# Designing a minibinder against SufU

A cysteine on a surface loop marks the site addressed here on the zinc-dependent sulfurtransferase SufU. Around it lie a second cysteine, an arginine and a helical face bearing methionine and isoleucine. All structures and binding effects below are predictions from computer-generated interfaces, not measurements.

Target sequence: MDLSDIYTELIMEHNSSSRNKRHIDRPNMVLKGRNPSCGDEIEIELKVEDNVVKDAAFTGVGCAISQASTSMMIDLIKEKPVSEVEDLINTFLGMIKREITDDEKLEVLDEAAALKNISNMPARVKCAVLSWHTLDDGLKDKE

Starting binder, 67 residues: NLKDEILAALEKVVAGEITDEEFIEVYRQQVEKYGDKDMVKNKFLVYMSLNLPHEQLARLDKKVKAQ

A model of the two together, with the target as the first chain:
């Protein structure tokens, strides 16, 4: 099996799954992101307690890439300290910009590393990063 | 297989060899053939996102989701 096929299957799994596309009970952060060029609109709900992301989920509409990327992000950030989440965001964005290419550094992204080759598709980059930028902006505004 | 059928249809619709409506008919035919609408729809939406120019993706994504 080709490694690109494995990455495509991960994207398909996250795009089809509803486990992260939901509302959470009593979120204390609700973040909205919009990509005006293609009409992607996402909403991220978080419950952050004691600087840890206790729960997270998203809703909204968008292309398969934005939906899968958001689902992968939700899986990655749950139960993590906010400072670690900020590091993960910087690592993901660095991967997409081709600023971080070292596979050892990218291992922390787990399944989200499947989106690495989206950097070859400039029109899809905005789809892939929308939720990560939305979260980054939201976490910085709370400080 | 389903992957090959999707990629062939995408190549044709990008090249203008089939219309949007003909592409949607390929989608419907694959749903009927495999009998699993959610699986077929997911594969179409992902391969479309990976292979279509931006404006064509925006147009066809809406049409597939409306099915």
């Amino acid at each position: 099996m080709d490694l690109s096929d494995i990455y495509t299957e991960l994207i398909m799994e996250h795009n089809s799954s509803s486990r992260n596309k939901r509302h959470i009970d009593r979120p204390n952060m609700v973040l909205k992101g919009r990509n005006p060029s293609c009409g992607d609109e996402i909403e991220i709900e978080l419950k952050v307690e004691d600087n840890v992301v206790k729960d997270a989920a998203f809703t909204g509409v968008g292309c398969a890439i934005s939906q899968a990327s958001t689902s992968m992000m939700i899986d990655l950030i749950k139960e993590k300290p906010v400072s670690e989440v900020e590091d993960l965001i910087n690592t993901f964005l660095g991967m997409i910009k081709r600023e971080i290419t070292d596979d050892e550094k990218l291992e922390v992204l787990d399944e989200a590393a499947a989106l690495k080759n989206i950097s070859n598709m400039p029109a899809r980059v905005k789809c892939a990063v929308l939720s990560w930028h939305t979260l980054d902006d939201g976490l910085k505004d709370k400080e | 297989n389903l992957k090959d059928e999707i990629l062939a249809a995408l190549e044709k619709v990008v090249a203008g060899e089939i219309t949007d409506e003909e592409f949607i008919e390929v989608y419907r035919q694959q749903v009927e053939k495999y009998g699993d609408k959610d699986m077929v729809k997911n594969k179409f939406l992902v391969y479309m996102s990976l292979n279509l120019p931006h404006e064509q993706l925006a147009r066809l994504d809406k049409k597939v989701k409306a099915q």

The binder meets the target mainly through its third and fourth helices and the loop between them. Each trial mutates the current lead, initially this starting design, and is compared with it.

## Trial 1: S49E and H54E

Binder Ser49, in helix 3, packs against target Ile65 and forms a backbone hydrogen bond with Arg124. Binder His54, in helix 4, hydrogen-bonds to the target's Ser37 backbone and touches Cys38. Replacing both with glutamate is computed to be strongly unfavorable.

No reliable bound pose emerges. A carboxylate beside hydrophobic Ile65 may be costly, but the two mutations cannot be separated.

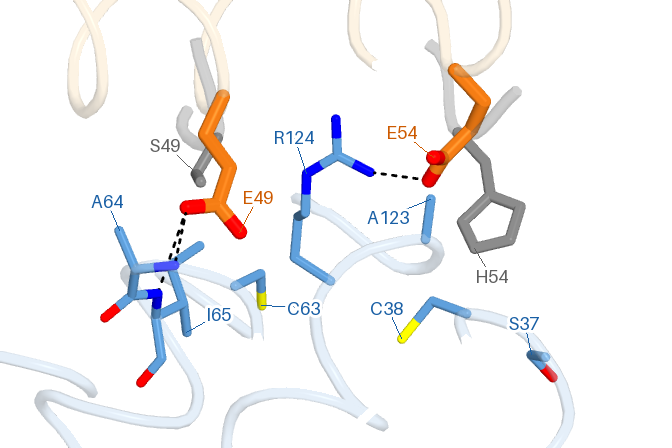
S49E and H54E near target Ser37, Cys38, Ile65 and Arg124, with old side chains gray, new ones orange and target residues blue. Each close-up shows one of several predicted models, with close polar atoms joined by dashes; the text goes by what most predictions agree on, which may be fewer bonds.

## Trial 2: V46Q

Val46, in binder helix 3, rests on target Ile11, Met12 and Asn15. Glutamine here is predicted to impair binding severely.

The variant cannot be placed with confidence. A longer, polar side chain probably fits poorly on a largely nonpolar patch that suits compact valine.

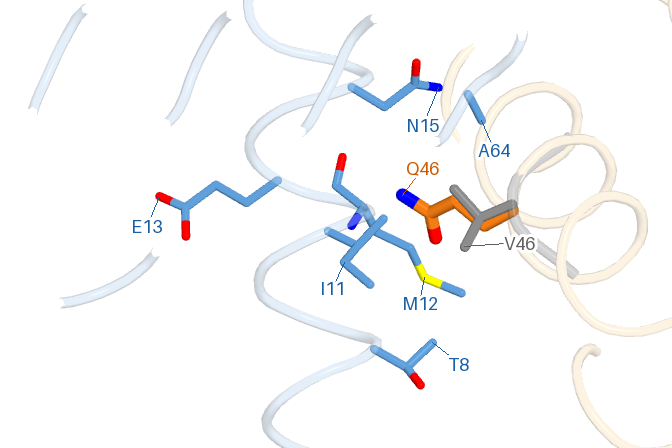
V46Q, overlaid on the lead's pose, near target Ile11, Met12 and Asn15.

## Trial 3: V46P

The same binder valine, lying against target Ile11, Met12 and Asn15, now becomes proline. The variant underperforms in silico by a wide margin.

Its binding mode is uncertain. Proline is nonpolar, but it lacks the backbone NH that a helix needs and may distort helix 3 where it meets the target.

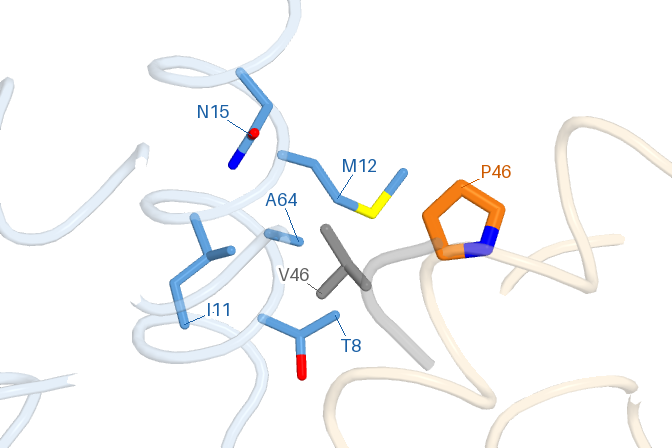
V46P beside target Ile11, Met12 and Asn15.

## Trial 4: N42R and L45Y

In binder helix 3, Asn42 hydrogen-bonds to target Asn15 and the Met12 backbone while packing on Met12 and Ser16. Leu45 only grazes target Asn15 and Ala64. Arginine and tyrosine, respectively, are expected to reduce affinity greatly.

No dependable complex is found. Both residues are larger, so crowding or the loss of asparagine's short-reach hydrogen bonds could be responsible.

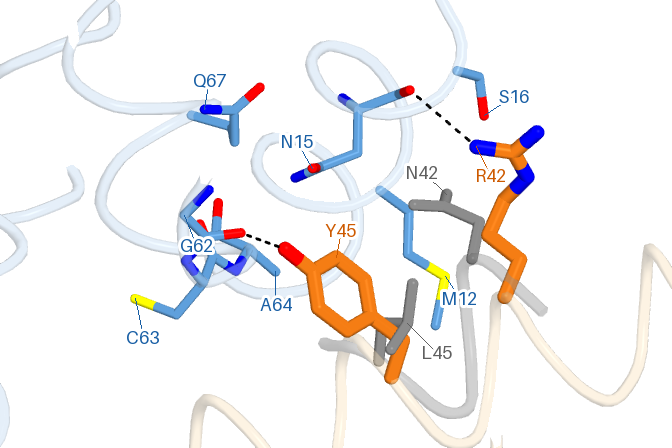
N42R and L45Y near target Met12, Asn15, Ser16 and Ala64.

## Trial 5: A58R

Ala58, in binder helix 4, has no lasting contact with the target. Arginine at this position is predicted to improve binding, and the variant becomes the current lead.

Arg58 brushes target Ser37 and Cys38, and binder His54 now packs on Ser37 too. The long side chain plausibly reaches a loop that alanine cannot, without giving up any existing contact.

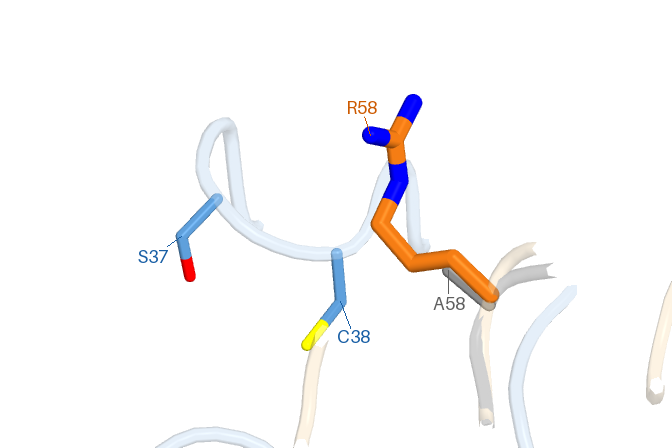
A58R next to target Ser37 and Cys38.

## Trial 6: L52Q

Binder Leu52, in the loop between helices 3 and 4, makes a backbone hydrogen bond to target Arg124. Mutation to glutamine is computed to be highly unfavorable.

That bond survives, and binder His54 even gains one to Arg124, so the contacts do not explain the result. Leucine may instead help hold the binder's own loop in shape.

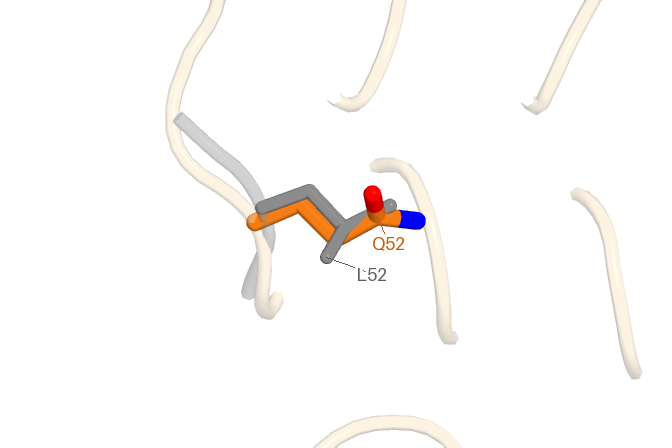
L52Q, with no target residue close enough to be drawn.

## Trial 7: H54N and E55D

Binder His54 hydrogen-bonds to the target's Ser37 backbone and packs on Ser37 and Cys38, while neighboring Glu55 makes no persistent target contact. With asparagine at 54 and aspartate at 55, the design outperforms the current lead in silico and replaces it, carrying A58R along.

Asn54 packs on target Ser37 and hydrogen-bonds to Arg124, and binder Arg58 settles against Ser37. Asp55 stays clear of the target. A compact amide may suit the space between the loop and the arginine, though neither mutation is tested alone.

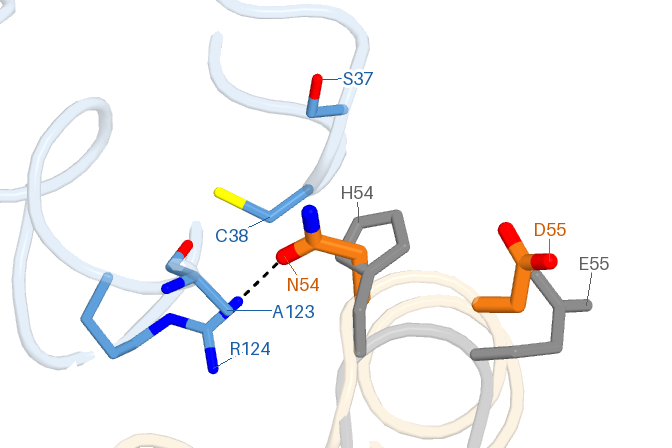
H54N and E55D near target Ser37, Cys38 and Arg124.

## Trial 8: L45K and V46A

Binder Leu45 lightly touches target Asn15 and Ala64, and Val46 now contacts Ile11, Met12, Asn15 and Ala64. Changing them to lysine and alanine is predicted to impair binding sharply.

The model finds no convincing pose. Alanine would cover less of the nonpolar patch, consistent with a need for valine's shape, but the added charge at 45 could also contribute.

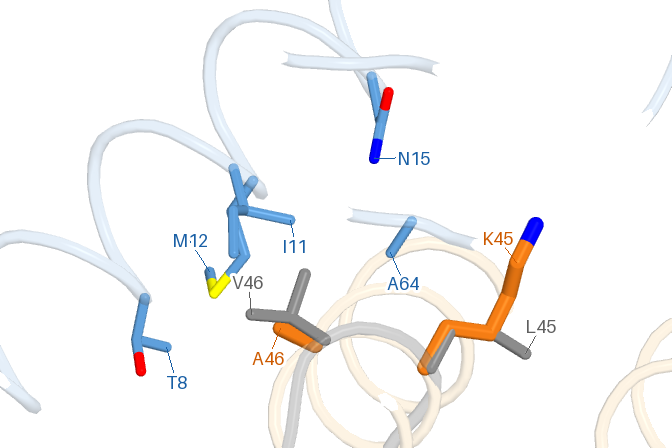
L45K and V46A near target Ile11, Met12, Asn15 and Ala64.

## Trial 9: N54W

Binder Asn54 links target Ser37 and Arg124 through packing and a hydrogen bond. A tryptophan in its place is expected to reduce affinity substantially.

The bound arrangement becomes uncertain. The indole is probably too bulky for this space and cannot reproduce the amide's hydrogen-bonding geometry.

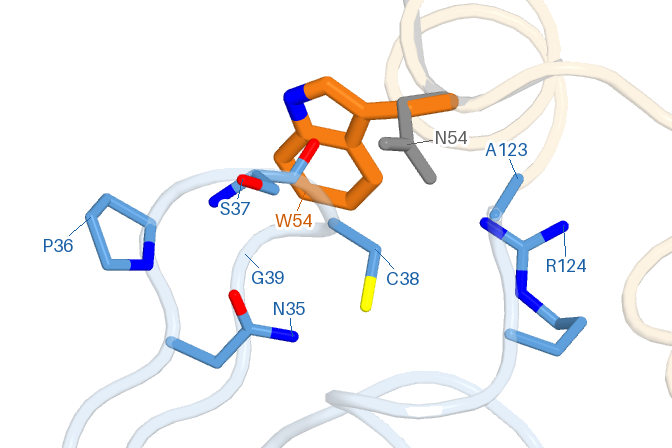
N54W, overlaid on the lead's pose, near target Ser37, Cys38 and Arg124.

## Trial 10: Y47N

Tyr47, in binder helix 3, lies against target Thr8 and Met12. The asparagine variant underperforms in silico, though less drastically than the earlier setbacks.

Asn47 keeps no stable target contact. Methionine packs well against aromatic rings, and a short amide likely leaves that surface uncovered.

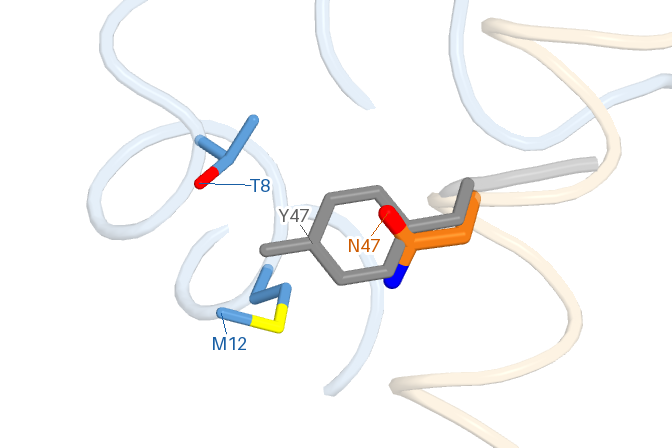
Y47N beside target Thr8 and Met12.

## Trial 11: S49N

In the current lead, binder Ser49 hydrogen-bonds to the target's Ala64 backbone, packs on Ile65 and keeps its backbone bond to Arg124. Asparagine here is computed to be very unfavorable.

Asn49 touches target Cys63, Ala64 and Ile65 and retains the Arg124 bond. However, the hydrogen bond to Ala64 disappears, as does binder Asn54's packing on Ser37. The spot appears sized for serine, so that even a modestly larger group may shift the interface.

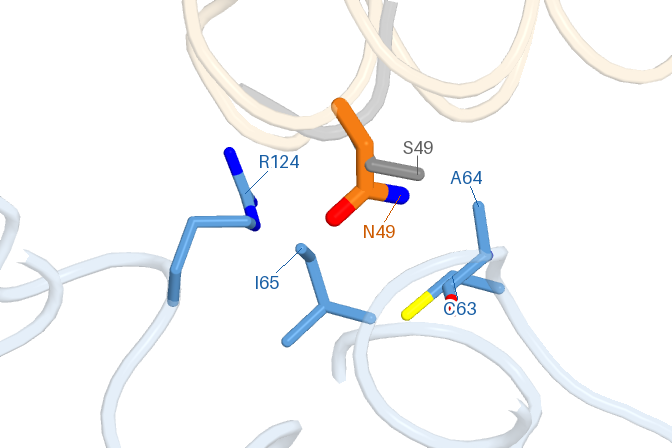
S49N among target Cys63, Ala64, Ile65 and Arg124.

## Trial 12: N42F and S49N

Binder Asn42 hydrogen-bonds to target Asn15 and the Met12 backbone and touches Ser16, while Ser49 engages Ala64, Ile65 and Arg124. Pairing phenylalanine at 42 with asparagine at 49 is predicted to impair binding markedly.

This time no trustworthy pose remains. Phenylalanine cannot make Asn42's side-chain hydrogen bonds, but S49N alone already carries a large predicted penalty, so the share of N42F is unclear.

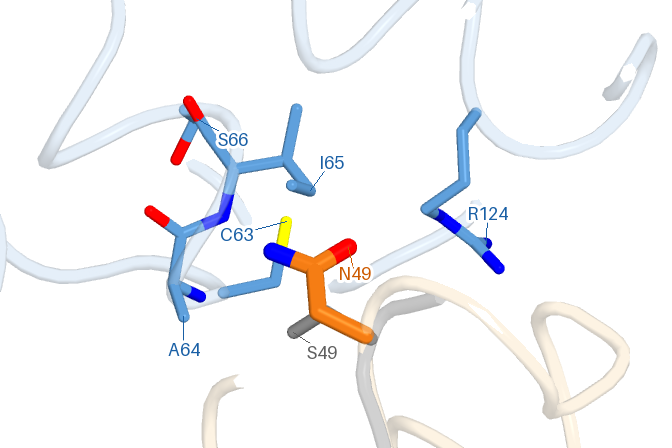
S49N, overlaid on the lead's pose, near target Ala64, Ile65 and Arg124.

## Trial 13: L52F and D61G

Binder Leu52 makes its backbone bond to target Arg124, and Asp61, in helix 4, just reaches target Cys63. With phenylalanine and glycine in these positions, affinity is expected to fall steeply.

The complex is not confidently modelled. Glycine may loosen helix 4 and phenylalanine may disturb the preceding loop, but this pair cannot distinguish those explanations.

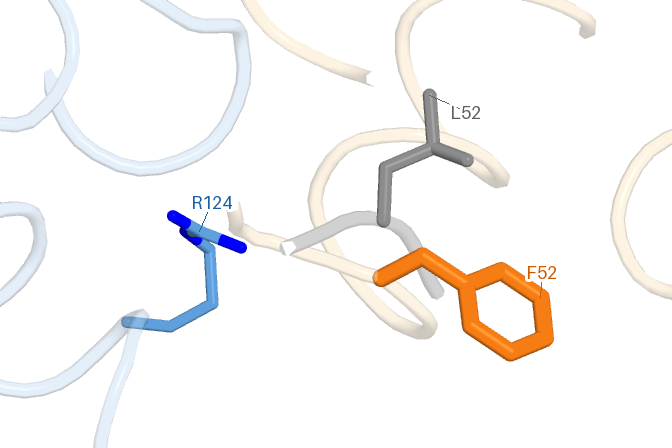
L52F, overlaid on the lead's pose, near target Arg124.

## Trial 14: L52F

Binder Leu52, the backbone partner of target Arg124, now becomes phenylalanine on its own. This variant also underperforms badly in silico, so D61G is not needed for a large loss.

The Arg124 bond persists, and binder Arg58 gains a hydrogen bond to the target's Pro36 backbone. Again the contacts offer no explanation. Since both a polar and an aromatic replacement fare poorly, leucine's particular shape may support the loop.

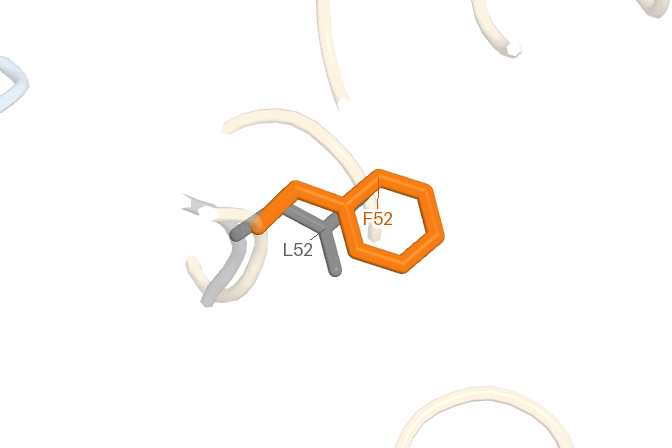
L52F, with no target residue within drawing range.

## Trial 15: K3W

Lys3, in binder helix 1, forms a salt bridge with target Asp5. Substituting tryptophan is computed to be strongly unfavorable.

Trp3 finds no regular target contact, and binder Arg58 loses its packing on Ser37. The charge pair may help orient the whole binder, a job that a neutral ring cannot take over.

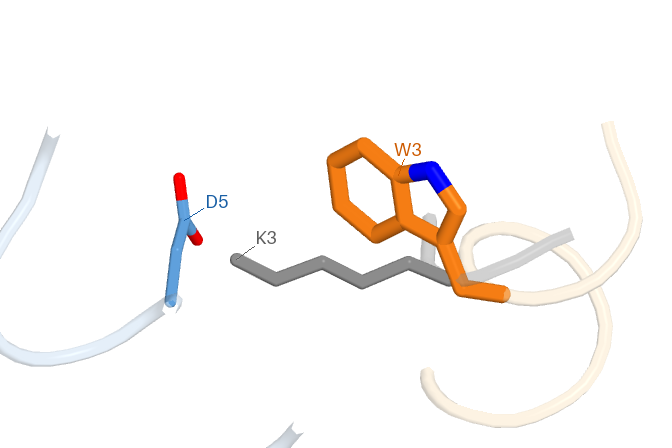
K3W near target Asp5.

## Trial 16: N54S and L57Q

Binder Asn54 packs on target Ser37 and hydrogen-bonds to Arg124. Leu57, a turn further along helix 4, skims target Cys38, Cys63 and Arg124. Serine at 54 with glutamine at 57 is predicted to impair binding considerably.

Ser54 only brushes target Ser37, Ala123 and Arg124, without the hydrogen bond, while Gln57 packs on Arg124. Serine may be too short to span the gap, although the loss of nonpolar Leu57 could matter as well.

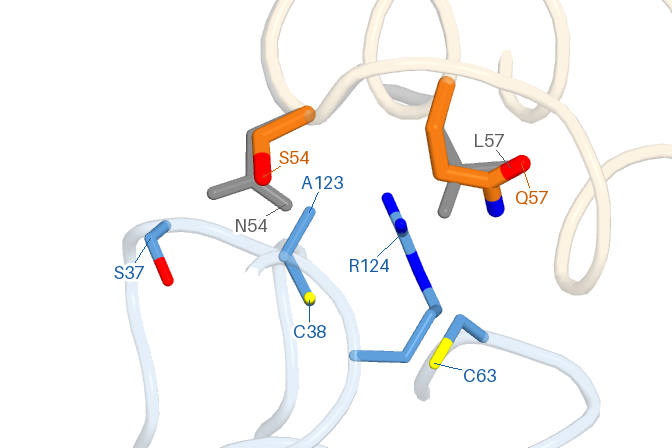
N54S and L57Q near target Ser37, Cys38, Cys63 and Arg124.

## Trial 17: L50F and L57R

Leu50, in binder helix 3, packs on target Ile65 and Met121, and Leu57 lies lightly against Cys38, Cys63 and Arg124. Mutating them to phenylalanine and arginine is expected to reduce affinity by a large amount.

Phe50 extends its contacts to target Leu3 and Ile11, and Arg57 hydrogen-bonds to the Cys38 backbone and packs on Cys63. Binder Arg58 trades its Ser37 packing for a bond to the Pro36 backbone. The added bulk may displace the binder, but these contacts single out neither mutation.

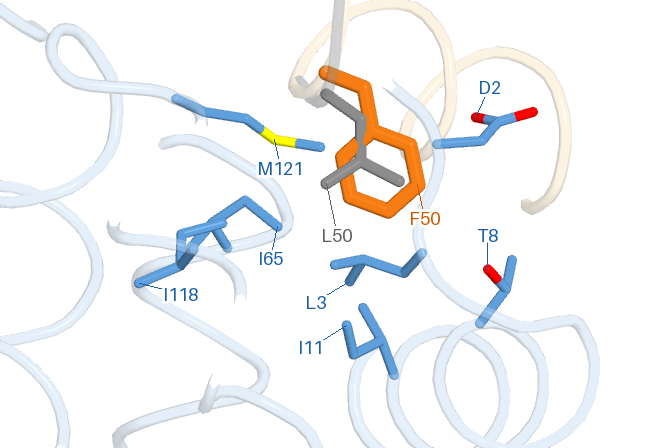
L50F among target Leu3, Ile11, Ile65 and Met121.

## Trial 18: K43Y and L45F

In binder helix 3, Lys43 packs on target Met12, and Leu45 makes glancing contact with Asn15 and Ala64. The variant with tyrosine at 43 and phenylalanine at 45 heavily underperforms the current lead in silico.

Tyr43 still touches target Met12, and Phe45 packs on Asn15, Cys63 and Ala64. Binder Ser49 and Leu50 gain packing on Ala64 and Thr8, respectively, but Asn42 loses its hydrogen bond to Asn15, Val46 leaves Asn15, and Arg58 leaves Ser37. Together the rings seem to reseat helix 3 at the expense of established contacts.

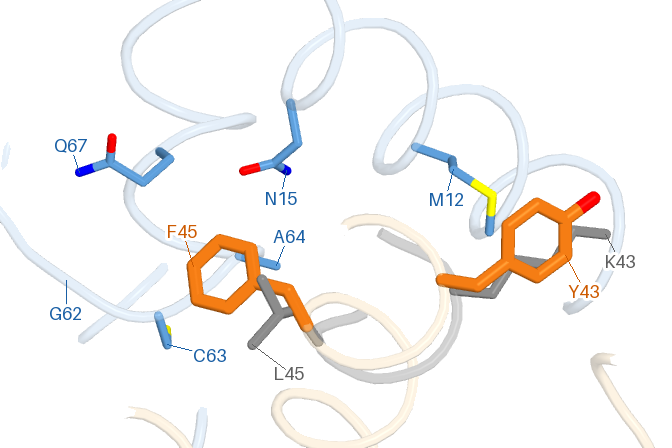
K43Y and L45F near target Met12, Asn15, Cys63 and Ala64.

## Trial 19: S49F and L50I

Binder Ser49 engages target Ala64, Ile65 and Arg124, while Leu50 covers Ile65 and Met121. Phenylalanine at 49 with isoleucine at 50 is computed to be deeply unfavorable.

No credible pose is obtained. A ring probably overfills serine's place, in line with the S49N result, though isoleucine's different branching may add to the problem.

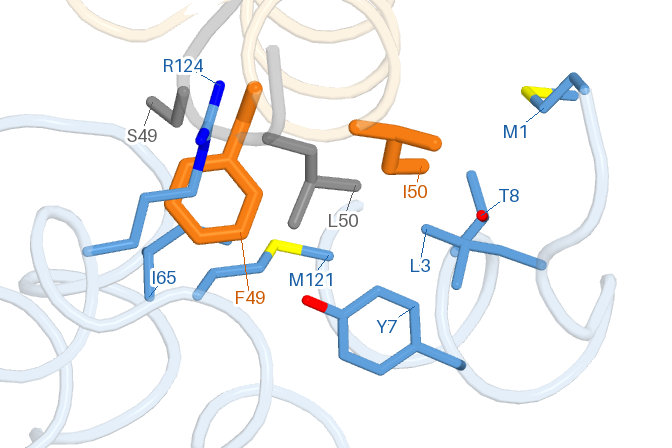
S49F and L50I near target Ile65, Met121 and Arg124.

## The final design

The best design is the one from trial 7, carrying A58R, H54N and E55D. It is predicted to bind far better than the starting design, with a confidently modelled interface in which binder Arg58 packs on target Ser37 and Cys38 and hydrogen-bonds to the Ser37 backbone.

Final sequence: NLKDEILAALEKVVAGEITDEEFIEVYRQQVEKYGDKDMVKNKFLVYMSLNLPNDQLRRLDKKVKAQ

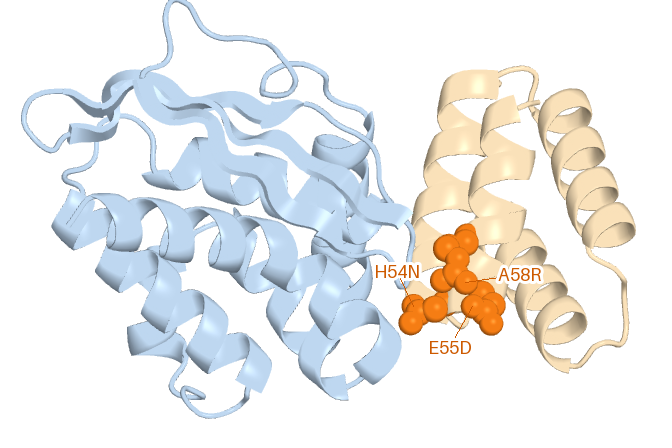
The final complex, with the target pale blue, the binder pale orange and side chains that differ from the start shown as orange spheres.

## What SufU wants from a binder

The predictions favor a closely fitted helix 3. Binder position 46 suits a compact valine against target Ile11 and Met12, and position 47 an aromatic ring over Thr8 and Met12. Position 49 suits a small serine that hydrogen-bonds to the target's Ala64 backbone. Binder Asn42, bonding to Asn15 and Met12, and Leu50, covering Ile65 and Met121, also look worth keeping, although they are only mutated in pairs.

At the target's cysteine loop, the models prefer a long arginine at binder position 58 and, on the evidence of a paired mutation, an asparagine at 54 linking Ser37 and Arg124. They also favor a positive charge at binder position 3 opposite target Asp5, and leucine at 52, even though its contact is through the backbone.

The predictions argue against glutamine or proline at binder position 46, larger residues at 49, tryptophan at 54 and replacing Leu52. Extra bulk that gains contacts while disturbing established ones is also disfavored.